Side-chain changes in a three-helix minibinder against a DUF3775 domain-containing protein from Paracoccus

The surface considered here poses a mixed chemical problem. It belongs to a DUF3775 domain-containing protein from Paracoccus, and it places several acidic side chains close to an arginine, a few aromatic rings and some exposed backbone. A binder has to answer negative charge in one place and positive charge in another, and still bury something greasy between them. The effects described below come from computer-predicted structures judged at the interface; neither the structures nor the outcomes were measured.

Target sequence: MLHVTADKIAFVILLAREADSAHGNAARAELREFLDGLNADELAGLVAIMWVGRETFLPDELSEAFETAQAERGERPGDYLTAEPQLADFLEVGLAALGLSPEDEADRIQHPV
Starting binder sequence: SDEELLREVRELARELREARRRLPADSEDARRIDNFVAQLIRIEDNAEAFGEFRSVREAAEALLRRNQ

Structure prediction before any mutation:
């Protein structure tokens, strides 16, 4: 279970990539604001997916990554996420390693099987 | 190299998580493993913490041997 919707994951990926651009200050601020609006489970879900993409955890360890993110990220997981310069790459790699894509996961949630 | 060191950090964390799965959730060794895994993640997050890896590895490996 991802604990965060594919639409939100895709939006984080989009903003993180725009934050790397020459005019990225606005996108970085928007990313921070968006993450500040997420609940704790959603933020831990994003951290867990990122850690799978970074190879900190294996794909079959996603539940453990989520539990670790809940225990270790303290009050500000959004700060942790925005401090990662490869956030977008790790999220995309993490989703791919889990056999998912932002578009496919959005379809699955919107039309459950 | 930094890449080789990161691989070692990840491998040790994986061994610790495997040992964790075999232990009761409320055991002292399970708690120590959780702390070591958290330390290894912090080492992976920050190259300044790589100096801590040798001492963490020695303590964690001793715990792993005790639970073989």
């Amino acid at each position: 279970m991802l604990h965060v919707t594919a639409d939100k994951i895709a939006f984080v990926i989009l903003l993180a990539r725009e934050a790397d651009s020459a005019h990225g200050n606005a996108a970085r601020a928007e990313l921070r604001e968006f993450l500040d609006g997420l609940n704790a489970d959603e933020l831990a879900g994003l951290v867990a997916i990122m850690w799978v993409g970074r190879e900190t955890f294996l794909p079959d360890e996603l539940s453990e990554a989520f539990e670790t993110a809940q225990a270790e990220r303290g009050e500000r997981p959004g700060d942790y996420l925005t401090a990662e310069p490869q956030l977008a790459d790790f999220l995309e790699v993490g989703l791919a390693a889990l056999g998912l894509s932002p578009e496919d996961e959005a379809d699955r949630i919107q039309h459950p099987v | 190299s930094d890449e080789e060191l990161l691989r070692e950090v990840r491998e040790l964390a994986r061994e610790l998580r495997e040992a964790r799965r075999r232990l009761p959730a409320d055991s002292e060794d399970a708690r120590r493993i959780d702390n070591f895994v958290a330390q290894l993640i912090r080492i992976e997050d920050n190259a300044e913490a790589f100096g801590e890896f040798r001492s963490v590895r020695e303590a964690a490996e001793a715990l792993l041997r005790r639970n073989q």

On the target, W51, R54, E64, T68, A71 and Y80 lie in helices, while E55, T56, F57, L58, E61 and E72 lie in loops. The 68-residue binder met them with its first two helices. Helix 1 supplied R10, R14, R17 and R21, and helix 2 supplied A38, I41, E44 and D45. The isoleucine sat against W51, T56 and F57 of the target. Each step below altered the best design so far, which was replaced only when a variant was predicted to improve on it.

The first step combined two mutations in helix 1, R10Q/R21P. R10 hydrogen-bonded through its side chain to the backbone of the target's R54 and lay against E55, while R21 formed salt bridges with E61 and E64. Once the R10Q/R21P variant was adopted, the binder was predicted to bind the target far more loosely, so the starting design was kept. The model could not place Q10 or P21 reliably. A likely contributor is the proline, which is poorly tolerated inside a helix and carries no charge to offer the two glutamates.

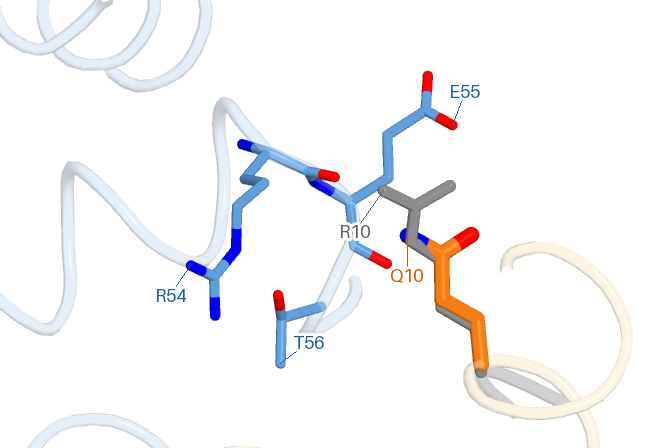
Close-up of R10Q, laid onto the earlier design's pose, with the old side chain in gray, the new one in orange and target residues R54, E55 and T56 in blue. Only one of the repeated predictions is pictured each time, with dashes for its possible hydrogen bonds; some don't hold up in repeat predictions, and the text doesn't count them.

The next step was R10V/R17F/R21E/D45E. R10 and R21 made the contacts just described. R17, between them on helix 1, hydrogen-bonded to the backbone of T56, lay against F57 and paired with E61; D45, on helix 2, formed a salt bridge with R54 and both hydrogen-bonded to and packed against Y80. The R10V/R17F/R21E/D45E variant — drop; it was predicted to bind the target much worse. No dependable placement emerged for any of the four new residues. The charge reversal at position 21 probably hurt, since a glutamate there would face E61 and E64 with like charge.

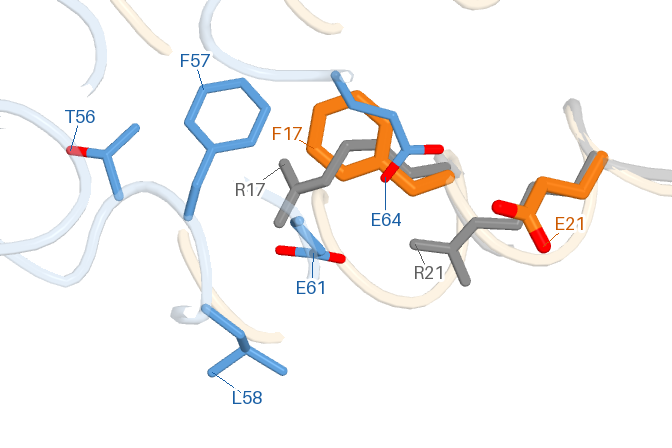
Close-up of R17F and R21E, laid onto the earlier design's pose, with target residues T56, F57, L58, E61 and E64.

R14K/R17Q/R21G/E44T followed. R14, on helix 1, rested against L58, and R17 and R21 served the acidic patch as before. E44, on helix 2, lay against R54 and T56, formed a salt bridge with R54 and hydrogen-bonded to T56. The R14K/R17Q/R21G/E44T variant was thought to leave this binder far less able to bind the target, and it was set aside. The predicted arrangement was too uncertain to assign new contacts. The mutations removed two positive charges facing glutamates and the negative charge facing R54, which may account for much of the loss.

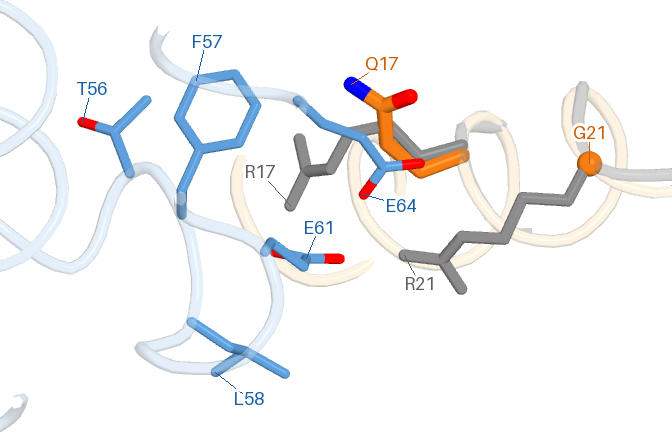
Close-up of R17Q and R21G, laid onto the earlier design's pose, with target residues T56, F57, L58, E61 and E64.

The fourth step moved to helix 3 with R57L/A59K. Neither R57 nor A59 had a steady contact with the target. Predicted affinity for the R57L/A59K variant went down sharply, and the starting design remained the best so far. L57 and K59 could not be positioned with confidence. Because the old residues did not touch the target, the contacts do not explain this result.

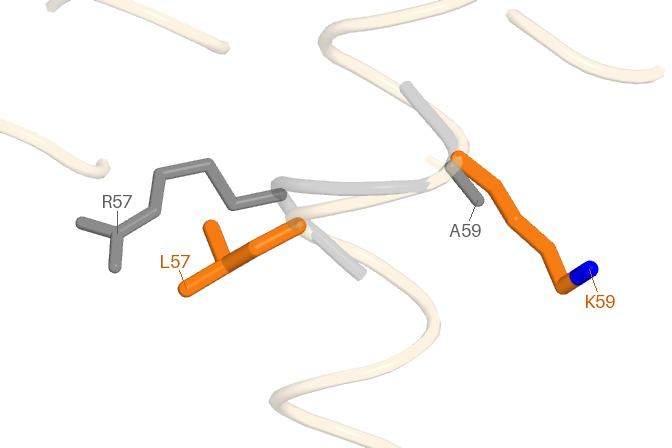
Close-up of A59K and R57L, laid onto the earlier design's pose, with no target residue near enough to be drawn.

In the fifth step, R17K/A38R, one mutation fell on each of the first two helices. R17 linked the binder to T56, F57 and E61, and the small A38 sat against E72. Once the R17K/A38R variant was adopted, the binder was predicted to bind the target far more loosely, and the change was not kept. Neither new side chain had a trustworthy position. Both are positively charged and would face acidic residues, so simple charge matching does not account for the loss, and the contacts leave it unexplained.

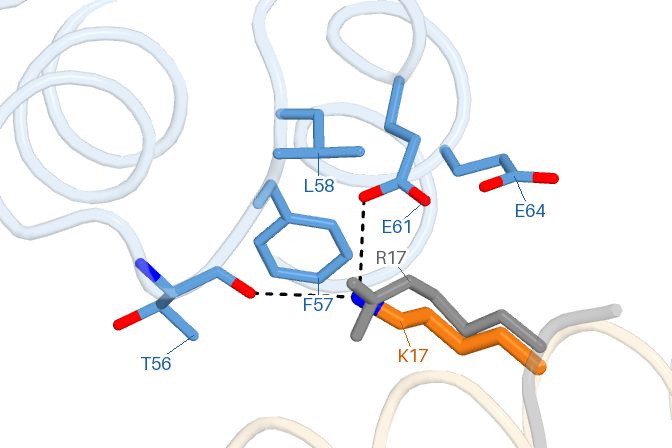
Close-up of R17K with target residues T56, F57, L58, E61 and E64.

A19T/V37I came next. A19, on helix 1, and V37, on helix 2, had no steady contact with the target. The A19T/V37I variant — keeper; it was predicted to bind the target better, and it became the best design so far. T19 and I37 still made no steady contact themselves. The one recorded gain was elsewhere, where the binder's R17 now also packed against E61. How the two mutations might have brought this about is not evident, and their effects cannot be separated.

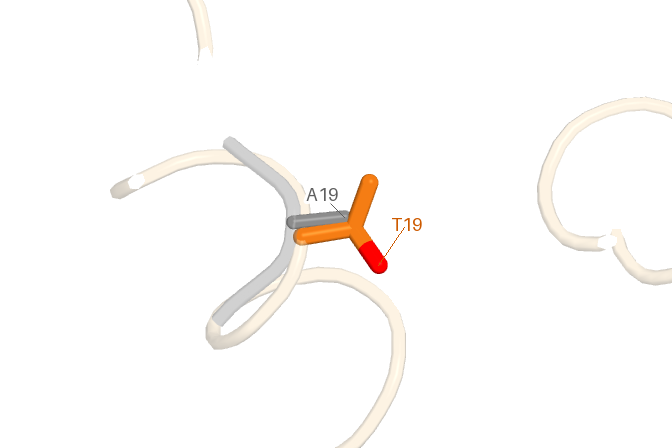
Close-up of A19T, with no target residue near enough to be drawn.

Built on that design, the seventh step was R10Y/R14W/R21K/I41R. R10 held the R54 backbone and lay against E55, R14 packed on L58, R21 paired with E61 and E64, and I41, on helix 2, packed on W51 and F57. The R10Y/R14W/R21K/I41R variant was thought to leave this binder far less able to bind the target, so the A19T/V37I design stayed in place. The binder settled in a different pose, and none of the four new residues kept a steady contact. One plausible factor is I41R, which put a charged side chain where a greasy one had met two aromatic rings.

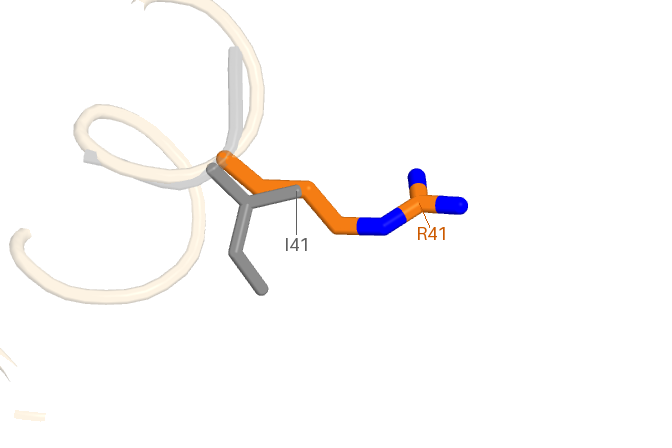
Close-up of I41R, with the old binder laid onto the new pose and no target residue near enough to be drawn.

R21Y/E44T was tried next. R21 still bridged to E61 and E64, while E44 formed its salt bridge with R54 and both hydrogen-bonded to and packed on T56. Predicted affinity for the R21Y/E44T variant went down sharply, and the variant was discarded. The pose shifted, Y21 and T44 found no steady partners, and R10, R14 and R17 lost their contacts with the R54 backbone, L58 and the T56 backbone. Both replacements are uncharged, so neither could restore the salt bridges, a probable part of the failure.

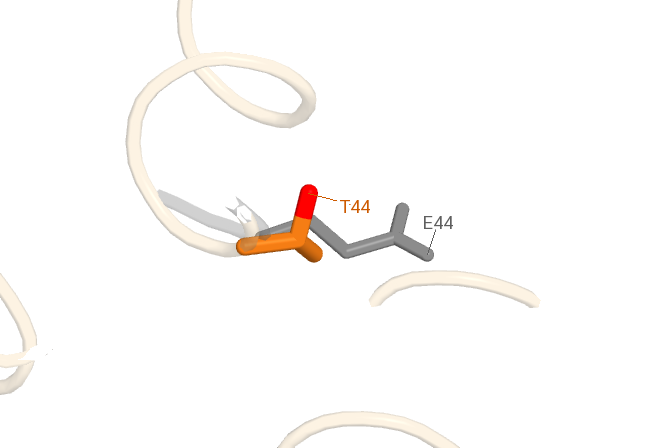
Close-up of E44T, with the old binder laid onto the new pose and no target residue near enough to be drawn.

The ninth step, R17Q/R21N, confined its mutations to the two helix 1 arginines facing the acidic patch. R17 hydrogen-bonded to the T56 backbone, packed on F57 and E61 and formed a salt bridge with E61; R21 bridged to E61 and E64. Once the R17Q/R21N variant was adopted, the binder was predicted to bind the target far more loosely, and it was not carried forward. The pose changed, and Q17 and N21 made no steady contact. Both are polar but neutral, which suggests that polarity without positive charge was not enough for the pair.

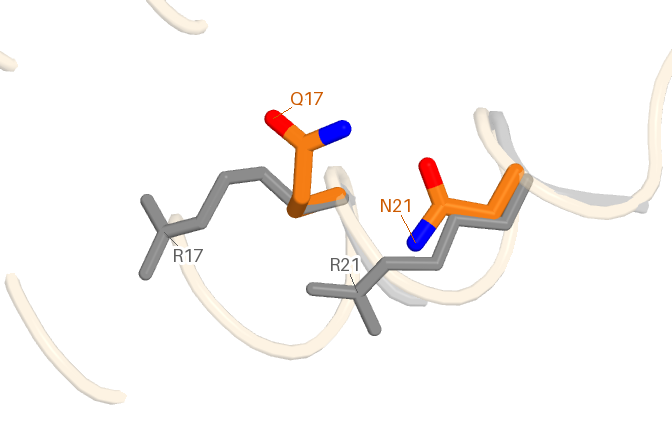
Close-up of R17Q and R21N, with the old binder laid onto the new pose and no target residue near enough to be drawn.

The following step was R10Y/R14Q/A38Q/E44R. R10 touched R54 and E55, R14 touched L58, A38 lay against E72, and E44 was tied to R54 and T56. The R10Y/R14Q/A38Q/E44R variant — drop; it was predicted to bind the target much worse. No reliable contacts could be read for the new residues. E44R would set one arginine against another at R54, and that repulsion is a reasonable suspect among the four changes.

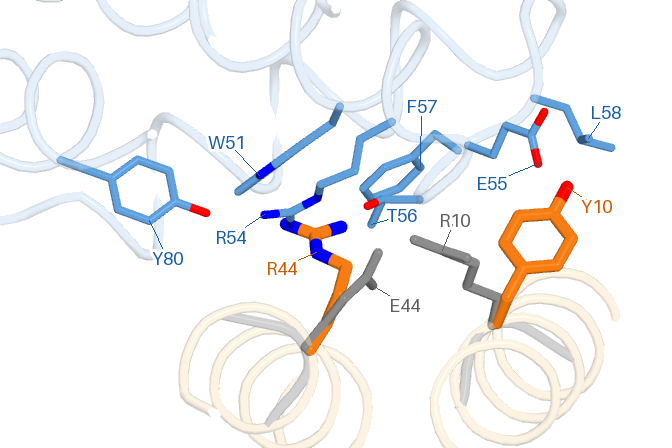
Close-up of E44R and R10Y, laid onto the earlier design's pose, with target residues W51, R54, E55, T56, F57, L58 and Y80.

R7E/E15R/I37V/A47K changed positions with no steady target contact: R7 and E15 on helix 1, I37 on helix 2 and A47 on helix 3. The R7E/E15R/I37V/A47K variant was thought to leave this binder less able to bind the target, a plain loss that left the best design so far unchanged. E7 now lay close to the target's E55, and R17 no longer packed on E61; the other three new residues remained without steady contacts. Repulsion between the two glutamates may have contributed.

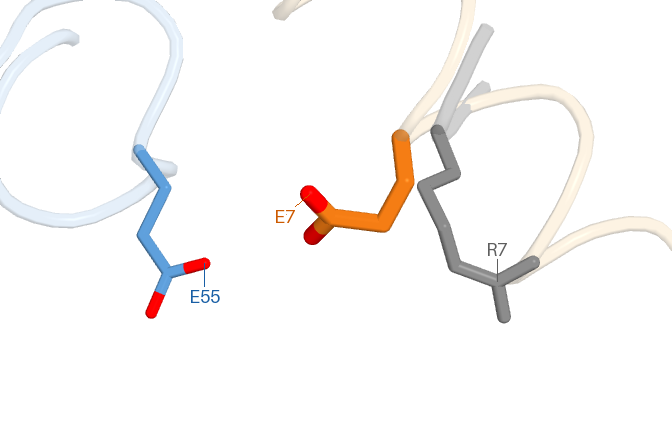
Close-up of R7E with target residue E55.

The twelfth step was V9I/P24D/R32T/A38Q. V9 on helix 1, P24 in a loop and R32 on helix 2 had no steady target contact, while A38 on helix 2 packed against E72. Predicted affinity for the V9I/P24D/R32T/A38Q variant went up, and it replaced the A19T/V37I design as the best so far. Q38 hydrogen-bonded through its side chain to the backbone of T68, although R17 gave up its hydrogen bond to the backbone of T56. The polar glutamine could do what alanine could not, a likely benefit, but three other mutations came with it.

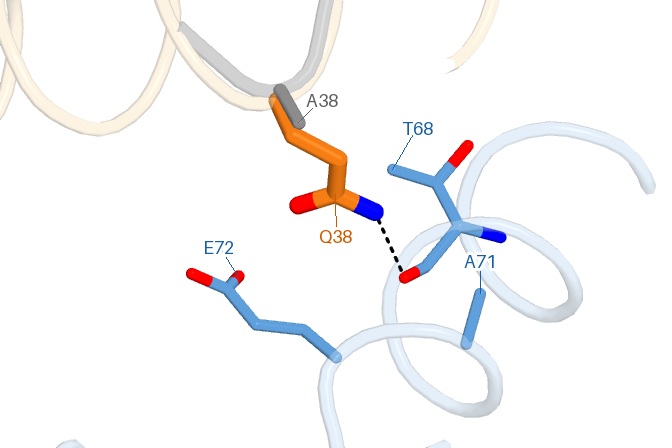
Close-up of A38Q with target residues T68, A71 and E72.

From this new design, the next step was R10N/E44D. R10 now contacted only the R54 backbone, while E44 packed on R54 and T56, bridged to R54 and hydrogen-bonded to T56. Once the R10N/E44D variant was adopted, the binder was predicted to bind the target more loosely, and the mutations were dropped. N10 kept the bond to the R54 backbone and added a hydrogen bond to T56 and packing against it. L6 also packed on R54, and R17 regained the T56 backbone and bridged to E64. Against this, D44 had no steady contact, I41 lost F57, and D45 lost R54 and its hydrogen bond to Y80. Aspartate is shorter than glutamate, which may be why position 44 let go.

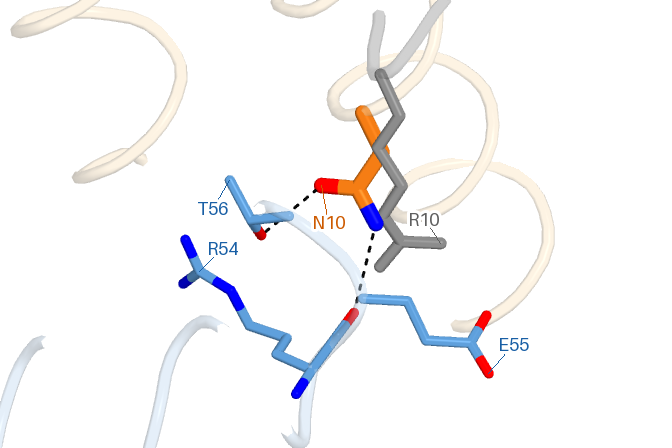
Close-up of R10N with target residues R54, E55 and T56.

R21Q/E44V again paired the two helices. R21 bridged to E61 and E64, and E44 held R54 and T56. The R21Q/E44V variant — drop; it was predicted to bind the target much worse. Q21 and V44 had no dependable placement. Each mutation replaced a charged residue with a neutral one opposite its partner, so lost salt bridges are a likely cause.

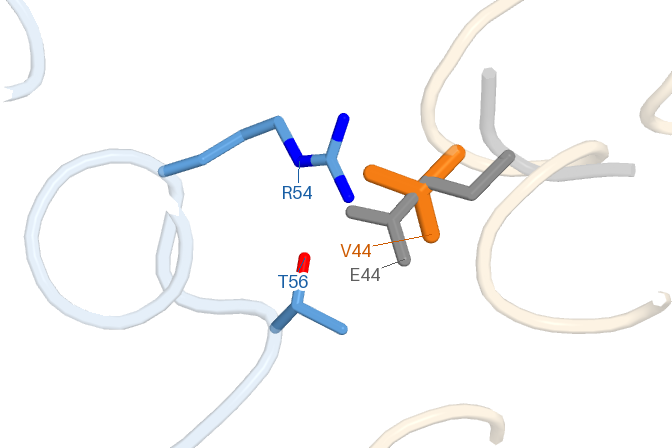
Close-up of E44V with target residues R54 and T56.

The fifteenth step was R10Y/I37A/Q38N/E44D. R10 held the R54 backbone, I37 made only a marginal contact with T68, Q38 hydrogen-bonded to the T68 backbone, and E44 gripped R54 and T56. The R10Y/I37A/Q38N/E44D variant was thought to leave this binder far less able to bind the target, and the V9I/P24D/R32T/A38Q design was retained. The model gave no firm position for any replacement. Three of the four side chains became smaller, which could have weakened their reach, but the contribution of each is unknown.

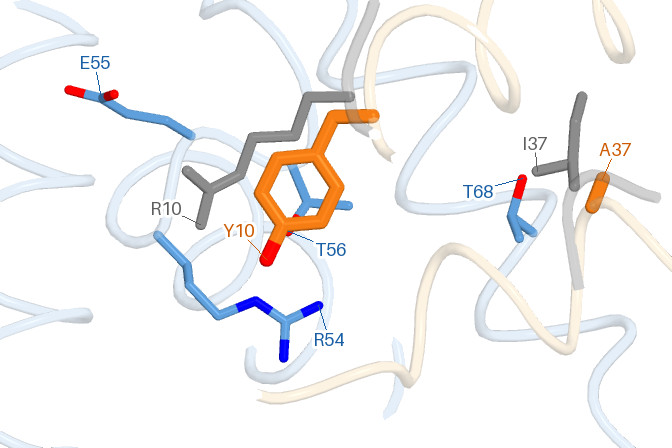
Close-up of R10Y and I37A with target residues R54, E55, T56 and T68.

I9V/D24P/I37V/Q38A returned four positions to their starting identities while leaving T19 and T32 in place. I9 and D24 had no steady contact, I37 grazed T68, and Q38 held the T68 backbone. Predicted affinity for the I9V/D24P/I37V/Q38A variant went down sharply, so the reversions were rejected. V9 and P24 made no steady contact, V37 only grazed F57, and A38 only brushed E72. Losing the glutamine's hydrogen bond probably mattered, though the four reversions cannot be told apart.

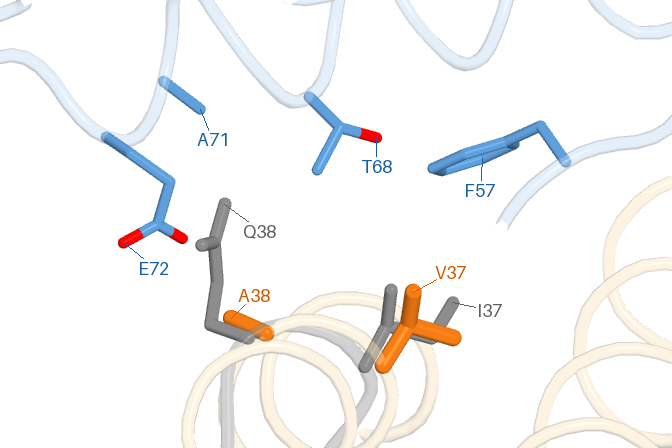
Close-up of Q38A and I37V with target residues F57, T68, A71 and E72.

The seventeenth step, E44D/D45L, altered the two neighboring acids on helix 2. E44 bridged to R54 and bonded to T56; D45 bridged to R54 and both hydrogen-bonded to and packed on Y80. Once the E44D/D45L variant was adopted, the binder was predicted to bind the target far more loosely, and it was not kept. Neither D44 nor L45 could be placed with confidence. Leucine can form neither a salt bridge with R54 nor a side-chain hydrogen bond to Y80, a plausible reason for much of the loss.

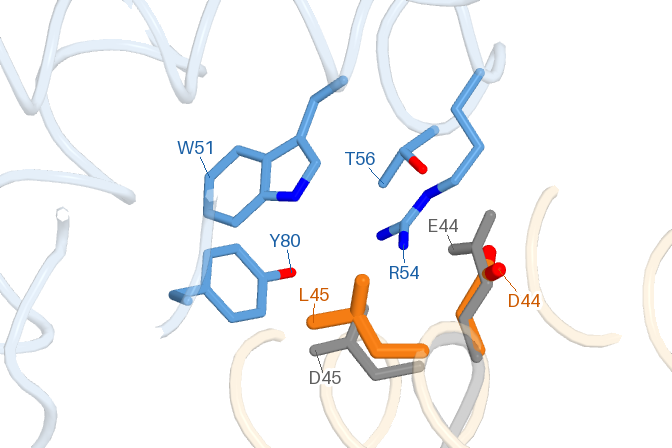
Close-up of D45L and E44D, laid onto the earlier design's pose, with target residues W51, R54, T56 and Y80.

The overall best was therefore the design from the twelfth step, which carried V9I, A19T, P24D, R32T, V37I and A38Q and was predicted to bind far better than the starting design.

Final binder sequence: SDEELLREIRELARELRETRRRLDADSEDARTIDNFIQQLIRIEDNAEAFGEFRSVREAAEALLRRNQ

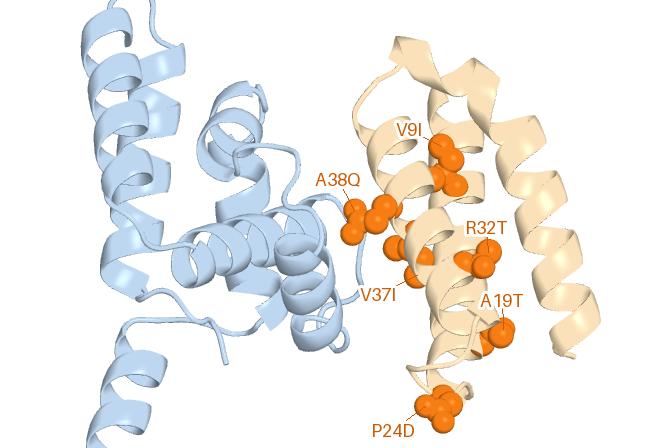
The whole final complex, with the target in pale blue, the binder in pale orange and the side chains that differ from the start shown as orange spheres.

Taken together, the predictions favor a binder that matches the charges of this site on both helices. On helix 1, arginine is favored at positions 17 and 21, facing E61 and E64. Neutral replacements at both positions failed as a pair, and every other replacement at either, including lysine, failed in company with other mutations. Arginine is also favored at 10, for the R54 backbone, and at 14, against L58; asparagine at 10 kept the backbone bond, but in a weaker variant.

On helix 2, the predictions favor acids toward R54: glutamate at 44, which also reaches T56, and aspartate at 45, which also meets Y80. Shortening 44 to aspartate never helped, though it was never tested alone. A greasy residue such as isoleucine suits 41, beside W51 and F57. Glutamine at 38 is favored for its bond to the T68 backbone, with the reservation that it also appeared in one failed combination.

What the predictions advise against is neutral or acidic side chains opposite the glutamates, a positive charge at 44, and a new acid at position 7 near E55. Residues away from the interface deserve caution too, since the changes at 57 and 59 were costly for reasons the contacts do not reveal. No mutation was tested by itself, so each of these preferences remains provisional.